# Nanobody mutations at the interface with L-rhamnose mutarotase

The target is L-rhamnose mutarotase from unclassified Spirochaetota.

Target sequence: MQRLALCYRAIPEKKAEYIKAHKEIWPEITRGLKEAGCHEMTIFLRGNNLFLYALIDDIEEFNRIRSRDPFYHKWNDWMNKLLEAPFDQEEAGAFAKMEEIWRFDAKELK

Starting nanobody, numbered sequentially along the chain: QVQLQESGGGLVQAGGSLRLSCAASGNKEDLAVMGWYRQAPGKEREFVAAINIFEITGYADSVKGRFTISRDNAKNTVYLQMNSLKPEDTAVYYCASDNGKYWGQGTQVTVSS

Structure prediction before any mutation:
């Protein structure tokens, strides 16, 4: 089980469209996430900055499974039109992966 | 540990094309975001392009419309298709993963006028 955290930005004029697209998520996308071993995925927004967290069985296997799904590619093509280059180019370059610096899991107690 | 191996660099005339490849091996978790940087002699290393697990891409303004990043997850390989090359694109091109945590050794691209 692997945790993935990404950050990126919405184009300011496209932000409302991005939010609506997720509120009206295609059933094929959520079904595909489950079939590819994604247990949880959340996207947070502040200003134009987006933060994605996901819990996935195996990221490499997830990539293989999802890359065969034409709805995955259609969805990603649409999202690319709504998003800017990766977050924080001045500090971290254009890469959007966030480092996990701390985690608490109550299941490890008792 | 992730190991990154670039290939595909070389000498090309202005207006030409090259395709760079970056093969990745090692820790699977470090393959969620991959990209390309470049460094010309006497200049700072600069961002070129990046792609994440969801195929979301980003490009430096200087290469938009000319360069295309893609990935082949079956081969754990990232590609940079460089078209309409200019002499100012001459640099050592580095593959990087995970916000520059891992770097390849670089491949030289030289564009002659």
């Amino acid at each position: 089980m692997q945790r993935l955290a990404l950050c990126y930005r919405a184009i300011p004029e496209k932000k409302a469209e991005y939010i609506k697209a997720h509120k009206e998520i295609w059933p094929e996308i959520t079904r595909g996430l489950k079939e590819a071993g994604c247990h949880e995925m959340t996207i947070f927004l502040r200003g134009n900055n987006l933060f994605l967290y996901a819990l996935i069985d195996d990221i490499e296997e997830f990539n293989r499974i999802r890359s065969r799904d034409p709805f995955y590619h259609k969805w990603n093509d649409w999202m690319n039109k709504l998003l800017e280059a990766p977050f924080d180019q001045e500090e971290a370059g254009a890469f959007a992966k966030m480092e996990e610096i701390w985690r608490f899991d109550a299941k490890e107690l008792k | 540990q992730v190991q990154l191996q670039e290939s595909g660099g070389g000498l090309v005339q202005a207006g030409g094309s090259l395709r760079l490849s970056c093969a990745a091996s090692g820790n699977k978790e470090d393959l969620a975001v991959m990209g390309w940087y470049r460094q010309a002699p006497g200049k700072e290393r600069e961002f070129v392009a990046a792609i994440n697990i969801f195929e979301i891409t980003g490009y430096a303004d200087s290469v938009k419309g000319r360069f295309t990043i893609s990935r082949d997850n079956a081969k754990n390989t990232v590609y940079l298709q460089m078209n309409s090359l200019k002499p100012e694109d001459t640099a050592v091109y580095y593959c990087a993963s995970d916000n520059g945590k891992y770097w390849g050794q670089g491949t030289q691209v030289t564009v002659s006028s």

All structures and all changes in binding described here come from computation, not from measurement.

## CDR2 and neighboring positions

The first candidate carries G58I/S97T, and predicted binding is essentially unchanged. In CDR2, Gly58 only grazes the target, whereas isoleucine packs against target Glu84, Ala85, Ala94 and Phe95. In CDR3, Thr97 makes no lasting contact, and elsewhere binder Phe54 loses its packing on target Tyr72. The added contacts bring no net benefit, so the starting design remains the running best.

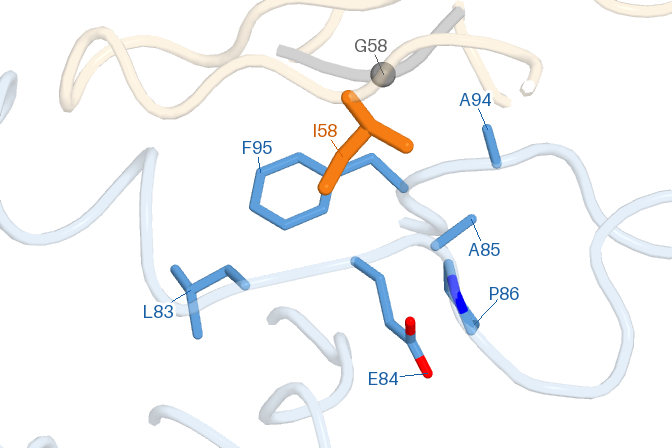
G58I near target Glu84, Ala85, Ala94 and Phe95, with the old side chain in gray, the new one in orange and target residues in blue. Only one of the repeated predictions is pictured each time, with dashes for its possible hydrogen bonds; the description keeps to bonds found in a majority of the models.

With E55F/I56L in CDR2, predicted binding is greatly improved. Phe55 replaces the glutamate's hydrogen bond to target His73 with packing on that residue, and keeps the backbone hydrogen bond to target Asn80. Leu56 retains the contact with target Leu83 and also reaches Tyr8 and Asn80. Fuller nonpolar coverage may explain the gain, although neither mutation is tested alone. Both are carried forward.

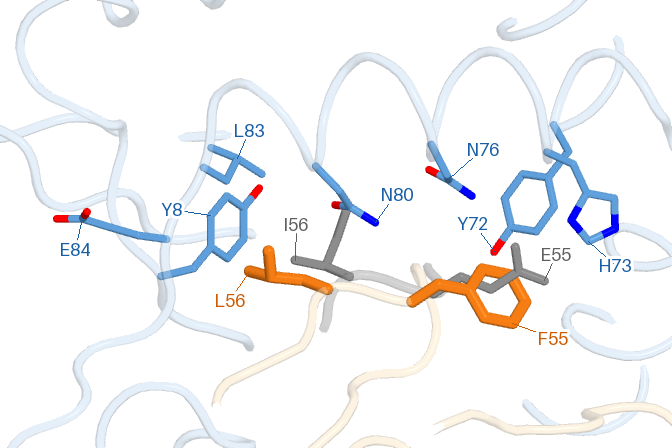
E55F/I56L with target Tyr8, His73, Asn80 and Leu83.

I53F, also in CDR2, gives a candidate far inferior to the new running best by the score. Ile53 packs on target Leu4 and Asn63 while its backbone hydrogen-bonds to Tyr72. With phenylalanine, the complex cannot be modelled reliably. The ring may be hard to accommodate in this version of the binder, but no contacts are available to confirm that.

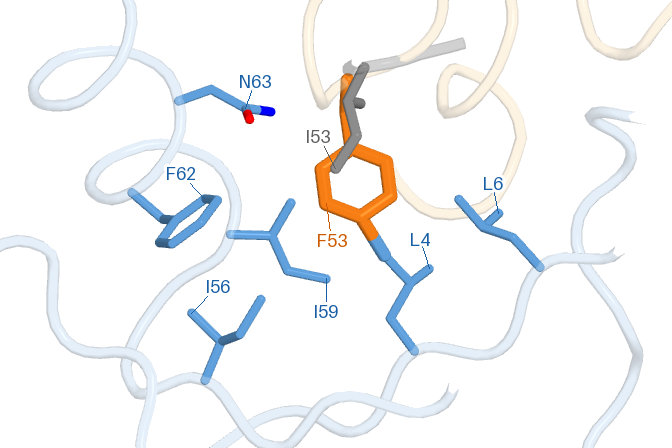
I53F among target Leu4, Leu6, Phe62 and Asn63.

The next candidate combines V33Y/I53Q, and predicted binding is sharply reduced. The binder shifts on the target, and its CDR1 residue 33 moves from target Ala96 and Lys97 to Gly93 and Phe95. Gln53 hydrogen-bonds to target Asn63 but gives up the isoleucine's packing and the backbone bond to Tyr72. The salt bridge from binder Asp30 to target Lys97 also breaks. Extra bulk at 33, polarity at 53 or both could be responsible.

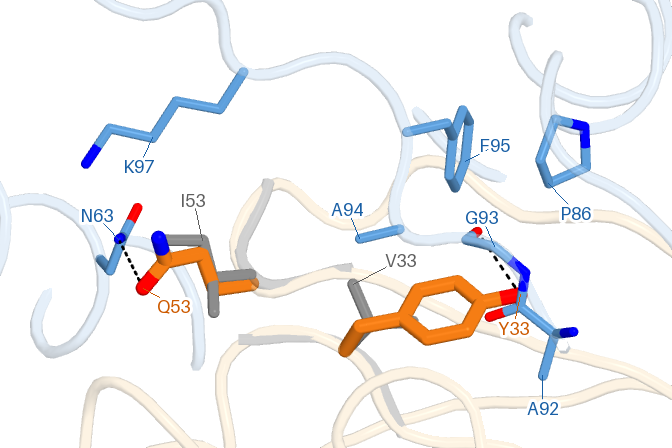
V33Y/I53Q near target Asn63, Gly93, Phe95 and Lys97, with the earlier binder superimposed on the new pose.

## Side chains across the binder's loops

V33N alone leaves predicted binding greatly reduced, with no dependable placement of the binder. Valine packs on target Ala96 and Lys97. Asparagine is similar in size, but its amide needs hydrogen-bond partners, so the result suggests that this position suits a compact nonpolar group.

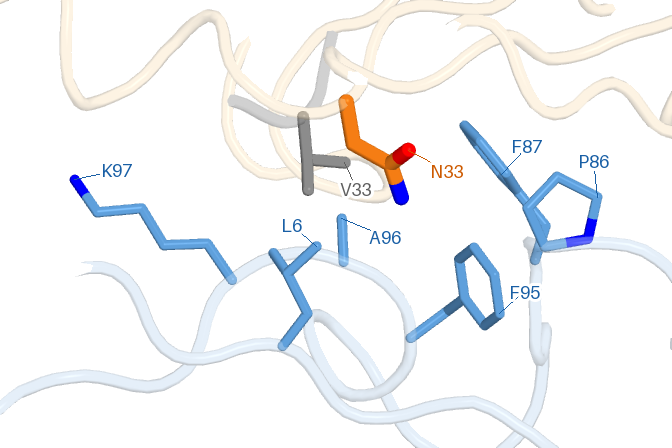
V33N beside target Phe95, Ala96 and Lys97.

In CDR3, N99W is far inferior by the score. Asn99 packs on target Ala96 and hydrogen-bonds to the backbone of Lys97. The tryptophan variant yields no trustworthy complex, possibly because the large indole cannot fit where the small amide lies against the target's main chain.

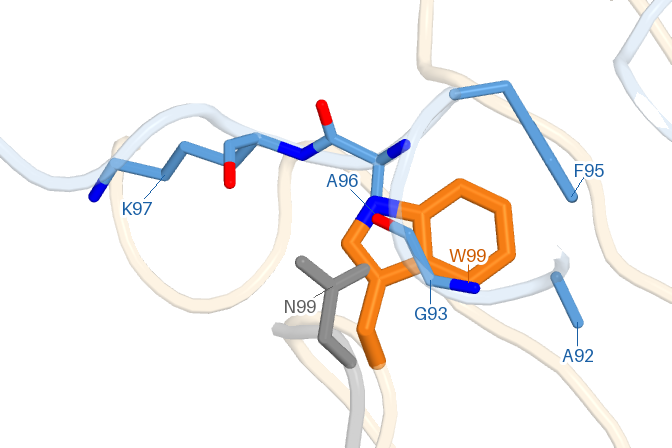
N99W near target Phe95, Ala96 and Lys97, with the variant superimposed on the earlier design's pose.

For F54N in CDR2, predicted binding is again strongly reduced. Phe54 sits among target Leu4, Leu6, Leu52 and Tyr72, and its backbone hydrogen-bonds to Asn80. The asparagine variant's position on the target is uncertain. A small polar side chain probably cannot fill this hydrophobic pocket, which points to the ring as an anchor.

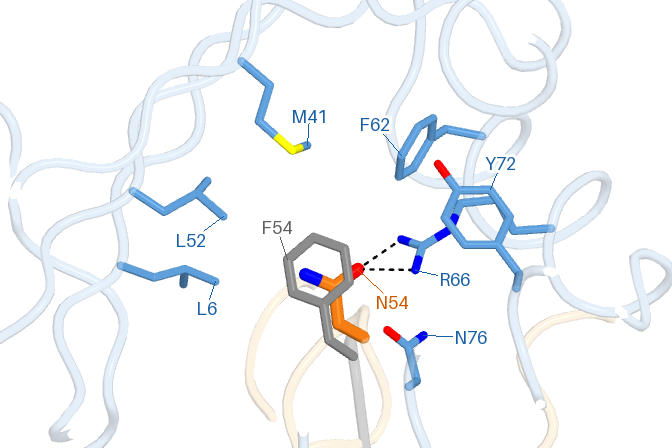
F54N surrounded by target Leu6, Met41, Leu52, Phe62 and Tyr72.

Y59R/D98T is likewise much inferior by the score and gives no reliable model of the complex. Binder Tyr59 in CDR2 only brushes target Phe87, while Asp98 in CDR3 rests against target Lys97. The pair adds a positive charge and removes a negative one beside that lysine, which may be unfavorable, but the individual effects cannot be separated. The E55F/I56L design remains the running best.

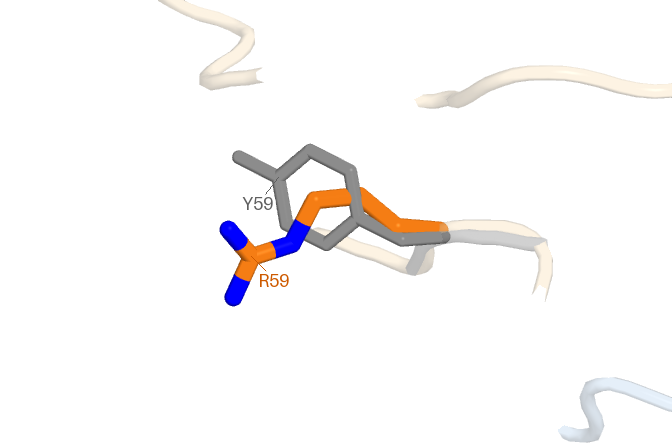
Y59R, with the variant superimposed on the earlier design's pose and no target residue near enough to be drawn.

## CDR1 position 29 and the CDR2 loop

With E29P in CDR1, predicted binding is improved. The glutamate's hydrogen bonds to target Gln2 and Lys97 disappear, and proline packs on target Glu60 instead. Elsewhere, binder Asp98 gains a salt bridge to target Lys97, and Leu56 reaches target Pro86. Removing a negative charge near Glu60 may help, as may a loop position that favors these other contacts. This candidate becomes the running best.

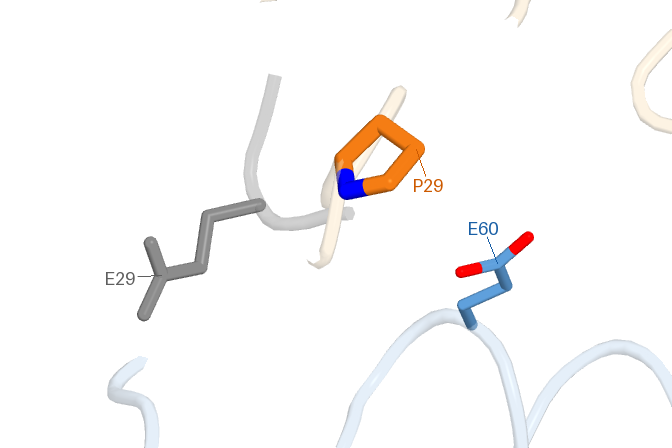
E29P beside target Glu60, with the earlier binder superimposed on the new pose.

P29L/I53F leaves predicted binding about unchanged, and is not retained. Leu29 packs on target Glu60, as proline does. Phe53 keeps the contacts with target Leu4, Phe62 and Asn63 and adds Leu6 and Ile59, but loses the backbone hydrogen bond to Tyr72. Since I53F is so costly earlier, tolerance for the ring appears to depend on the rest of the binder, here on a changed residue 29.

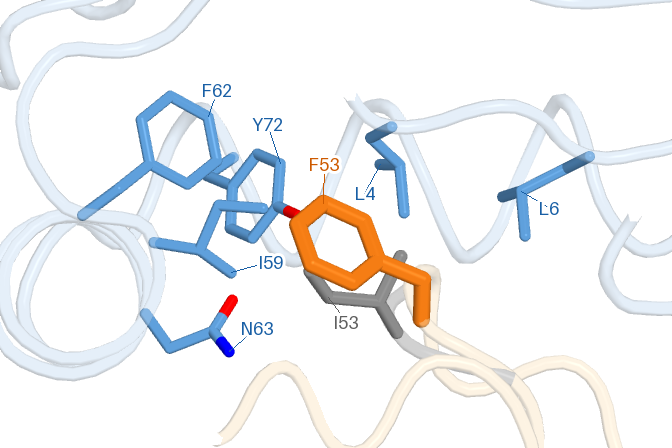
I53F with target Leu4, Leu6, Ile59, Phe62, Asn63 and Tyr72.

When A50I/I53Y is introduced in CDR2, predicted binding is greatly reduced, and no convincing complex emerges. Ala50 has only a marginal contact with target Pro86, whereas Ile53 is packed against target Leu4, Phe62 and Asn63. Tyrosine would bring a hydroxyl into that largely nonpolar site, and a β-branched residue might crowd position 50. Either explanation is tentative.

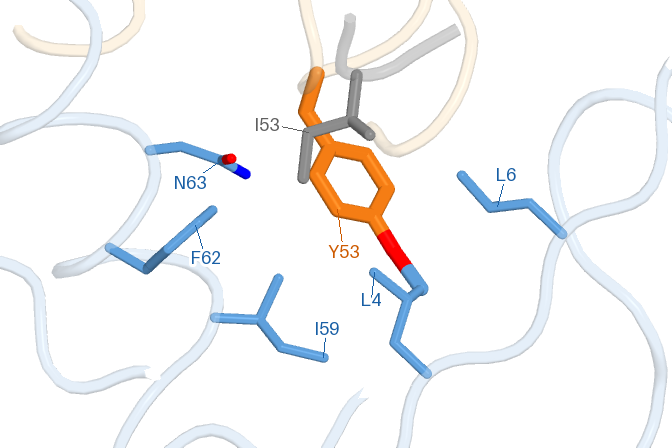
I53Y among target Leu4, Leu6, Ile59, Phe62 and Asn63.

For P29L/T57S, predicted binding is effectively unchanged. Leu29 packs on target Glu60 and adds a hydrogen bond between the two backbones. Binder residue 57 in CDR2 has little contact as either threonine or serine. Leucine's apparent ability to stand in at 29 suggests that proline's rigidity is not essential, though the proline design stays the running best.

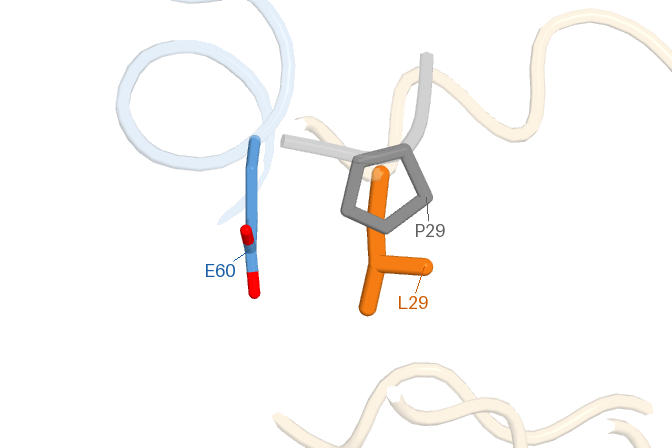
P29L next to target Glu60.

## The target loop around Phe95

The candidate bearing A50L/G100P is superior by the score. Leu50 reaches target Ala94 and Phe95, which the alanine in the running best does not. Pro100 in CDR3 also packs on Phe95, where glycine has no persistent contact. In addition, framework Tyr37 gains a hydrogen bond to the backbone of target Ala92, and binder Phe54 gains packing on target Met41 and Asn76. Enclosing Phe95 with nonpolar groups plausibly explains the gain, but the credit belongs to the pair. Both mutations enter the running best.

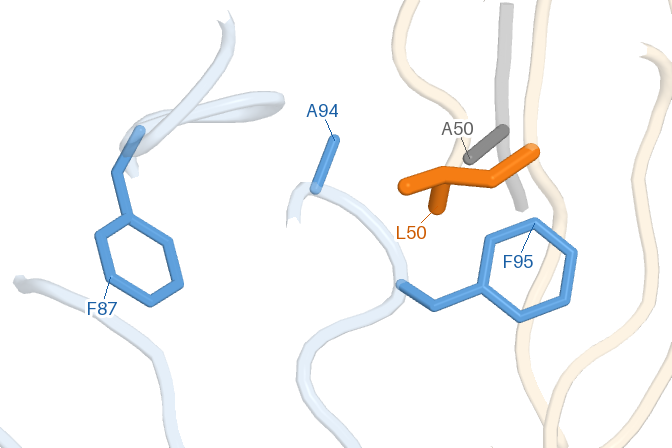
A50L near target Phe87, Ala94 and Phe95.

With S97F in CDR3, predicted binding is reduced. Like serine, the phenylalanine makes only glancing contact with target Phe95, and the hydrogen bond from binder Tyr37 to target Ala92 is lost. The ring seems to disturb its surroundings without adding useful packing.

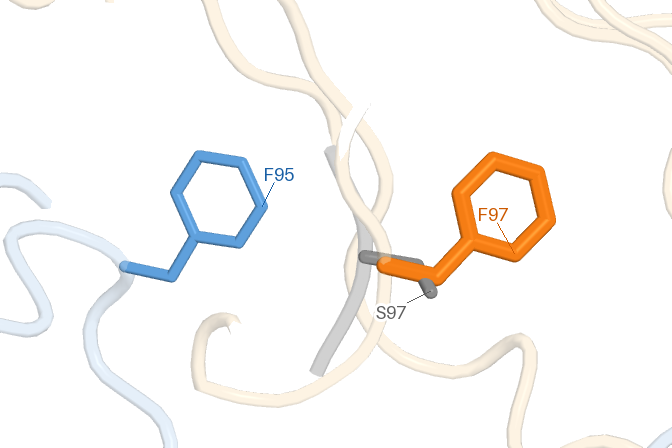
S97F near target Phe95.

M34S/L50W is inferior by the score. Binder residue 34 in CDR1 hardly meets the target in either form. Trp50 packs on target Ala85, Phe95 and Ala96 and hydrogen-bonds to Gln89, yet framework Tyr37 and Asn73 lose their hydrogen bonds to the target backbone. The indole may displace the binder, or removing methionine may weaken the nanobody's own core.

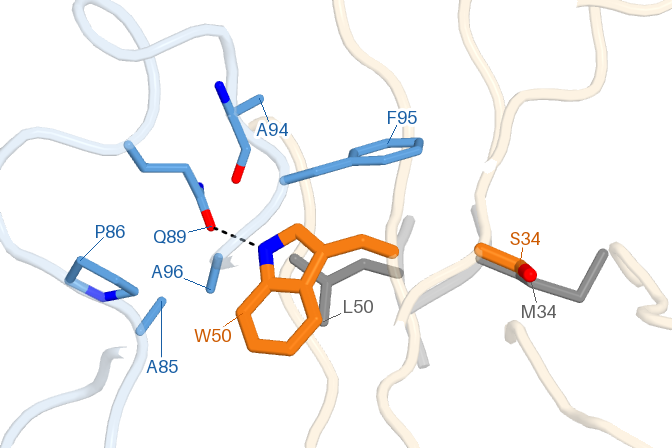
M34S/L50W with target Ala85, Gln89, Phe95 and Ala96.

## Charges around target Lys97

After D30N in CDR1, predicted binding is reduced. Asp30 forms a salt bridge with target Lys97, whereas asparagine only skims Arg3, Ile59 and Lys97. Binder Phe54 also loses target Met41, and binder Asn73 loses its bond to the backbone of target Asn63. Because the two side chains have nearly the same shape, the missing charge is the likely cause.

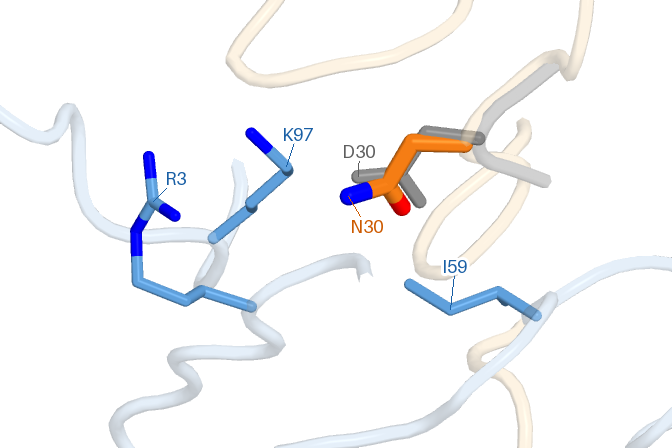
D30N near target Arg3, Ile59 and Lys97.

D98A in CDR3 also leaves predicted binding reduced. Asp98 both packs on target Lys97 and forms a salt bridge with it, while alanine scarcely reaches it. The same Phe54 and Asn73 contacts disappear as with D30N. The lysine thus appears to be best served by both aspartates, and the running best keeps them.

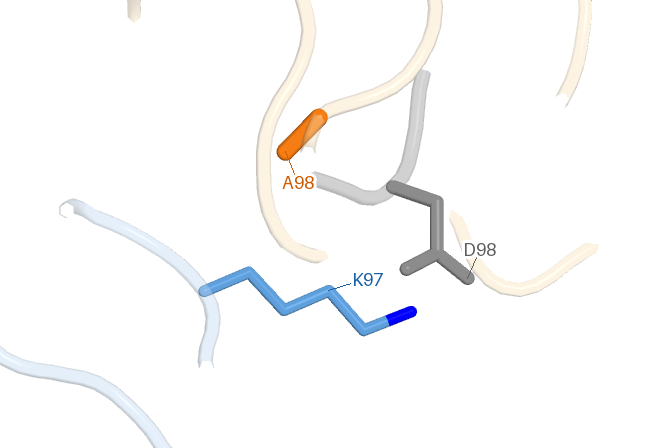
D98A beside target Lys97.

## What the predictions favor

The best design overall carries E29P/A50L/E55F/I56L/G100P. Its interface is modelled with confidence, and its predicted binding is greatly improved over the starting nanobody.

Final sequence: QVQLQESGGGLVQAGGSLRLSCAASGNKPDLAVMGWYRQAPGKEREFVALINIFFLTGYADSVKGRFTISRDNAKNTVYLQMNSLKPEDTAVYYCASDNPKYWGQGTQVTVSS

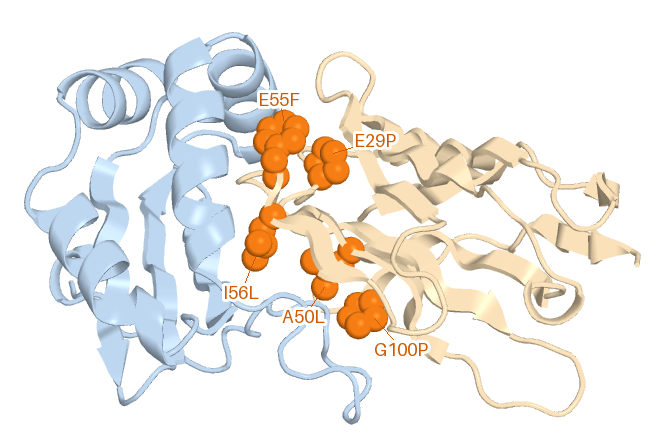
The whole final complex, with the target in pale blue, the binder in pale orange and side chains that differ from the start as orange spheres.

The predictions favor a hydrophobic CDR2. Binder Phe54 fills the pocket formed by target Leu6, Met41, Leu52 and Tyr72, with Ile53 alongside on Leu4, Phe62 and Asn63. Phe55 and Leu56, favored as a pair, cover target His73, Asn80 and Leu83. Backbone hydrogen bonds to target Tyr72, Asn76 and Asn80 accompany this packing.

Around target Phe95, they favor nonpolar side chains of modest size: binder Val33 and the pairing of Leu50 with Pro100, supported by framework Tyr37. Target Lys97 calls for negative charges at binder positions 30 and 98, while target Glu60 is better matched by proline or leucine at binder position 29 than by glutamate.

Features to avoid are small polar replacements at binder positions 33 and 54, loss of either aspartate, and large aromatics at 97 or 99. An aromatic at 53 is risky and at best neutral, and tryptophan at 50 is disfavored in the one combination tested. Extra contacts alone do not assure better predicted binding, particularly when existing hydrogen bonds are lost in exchange.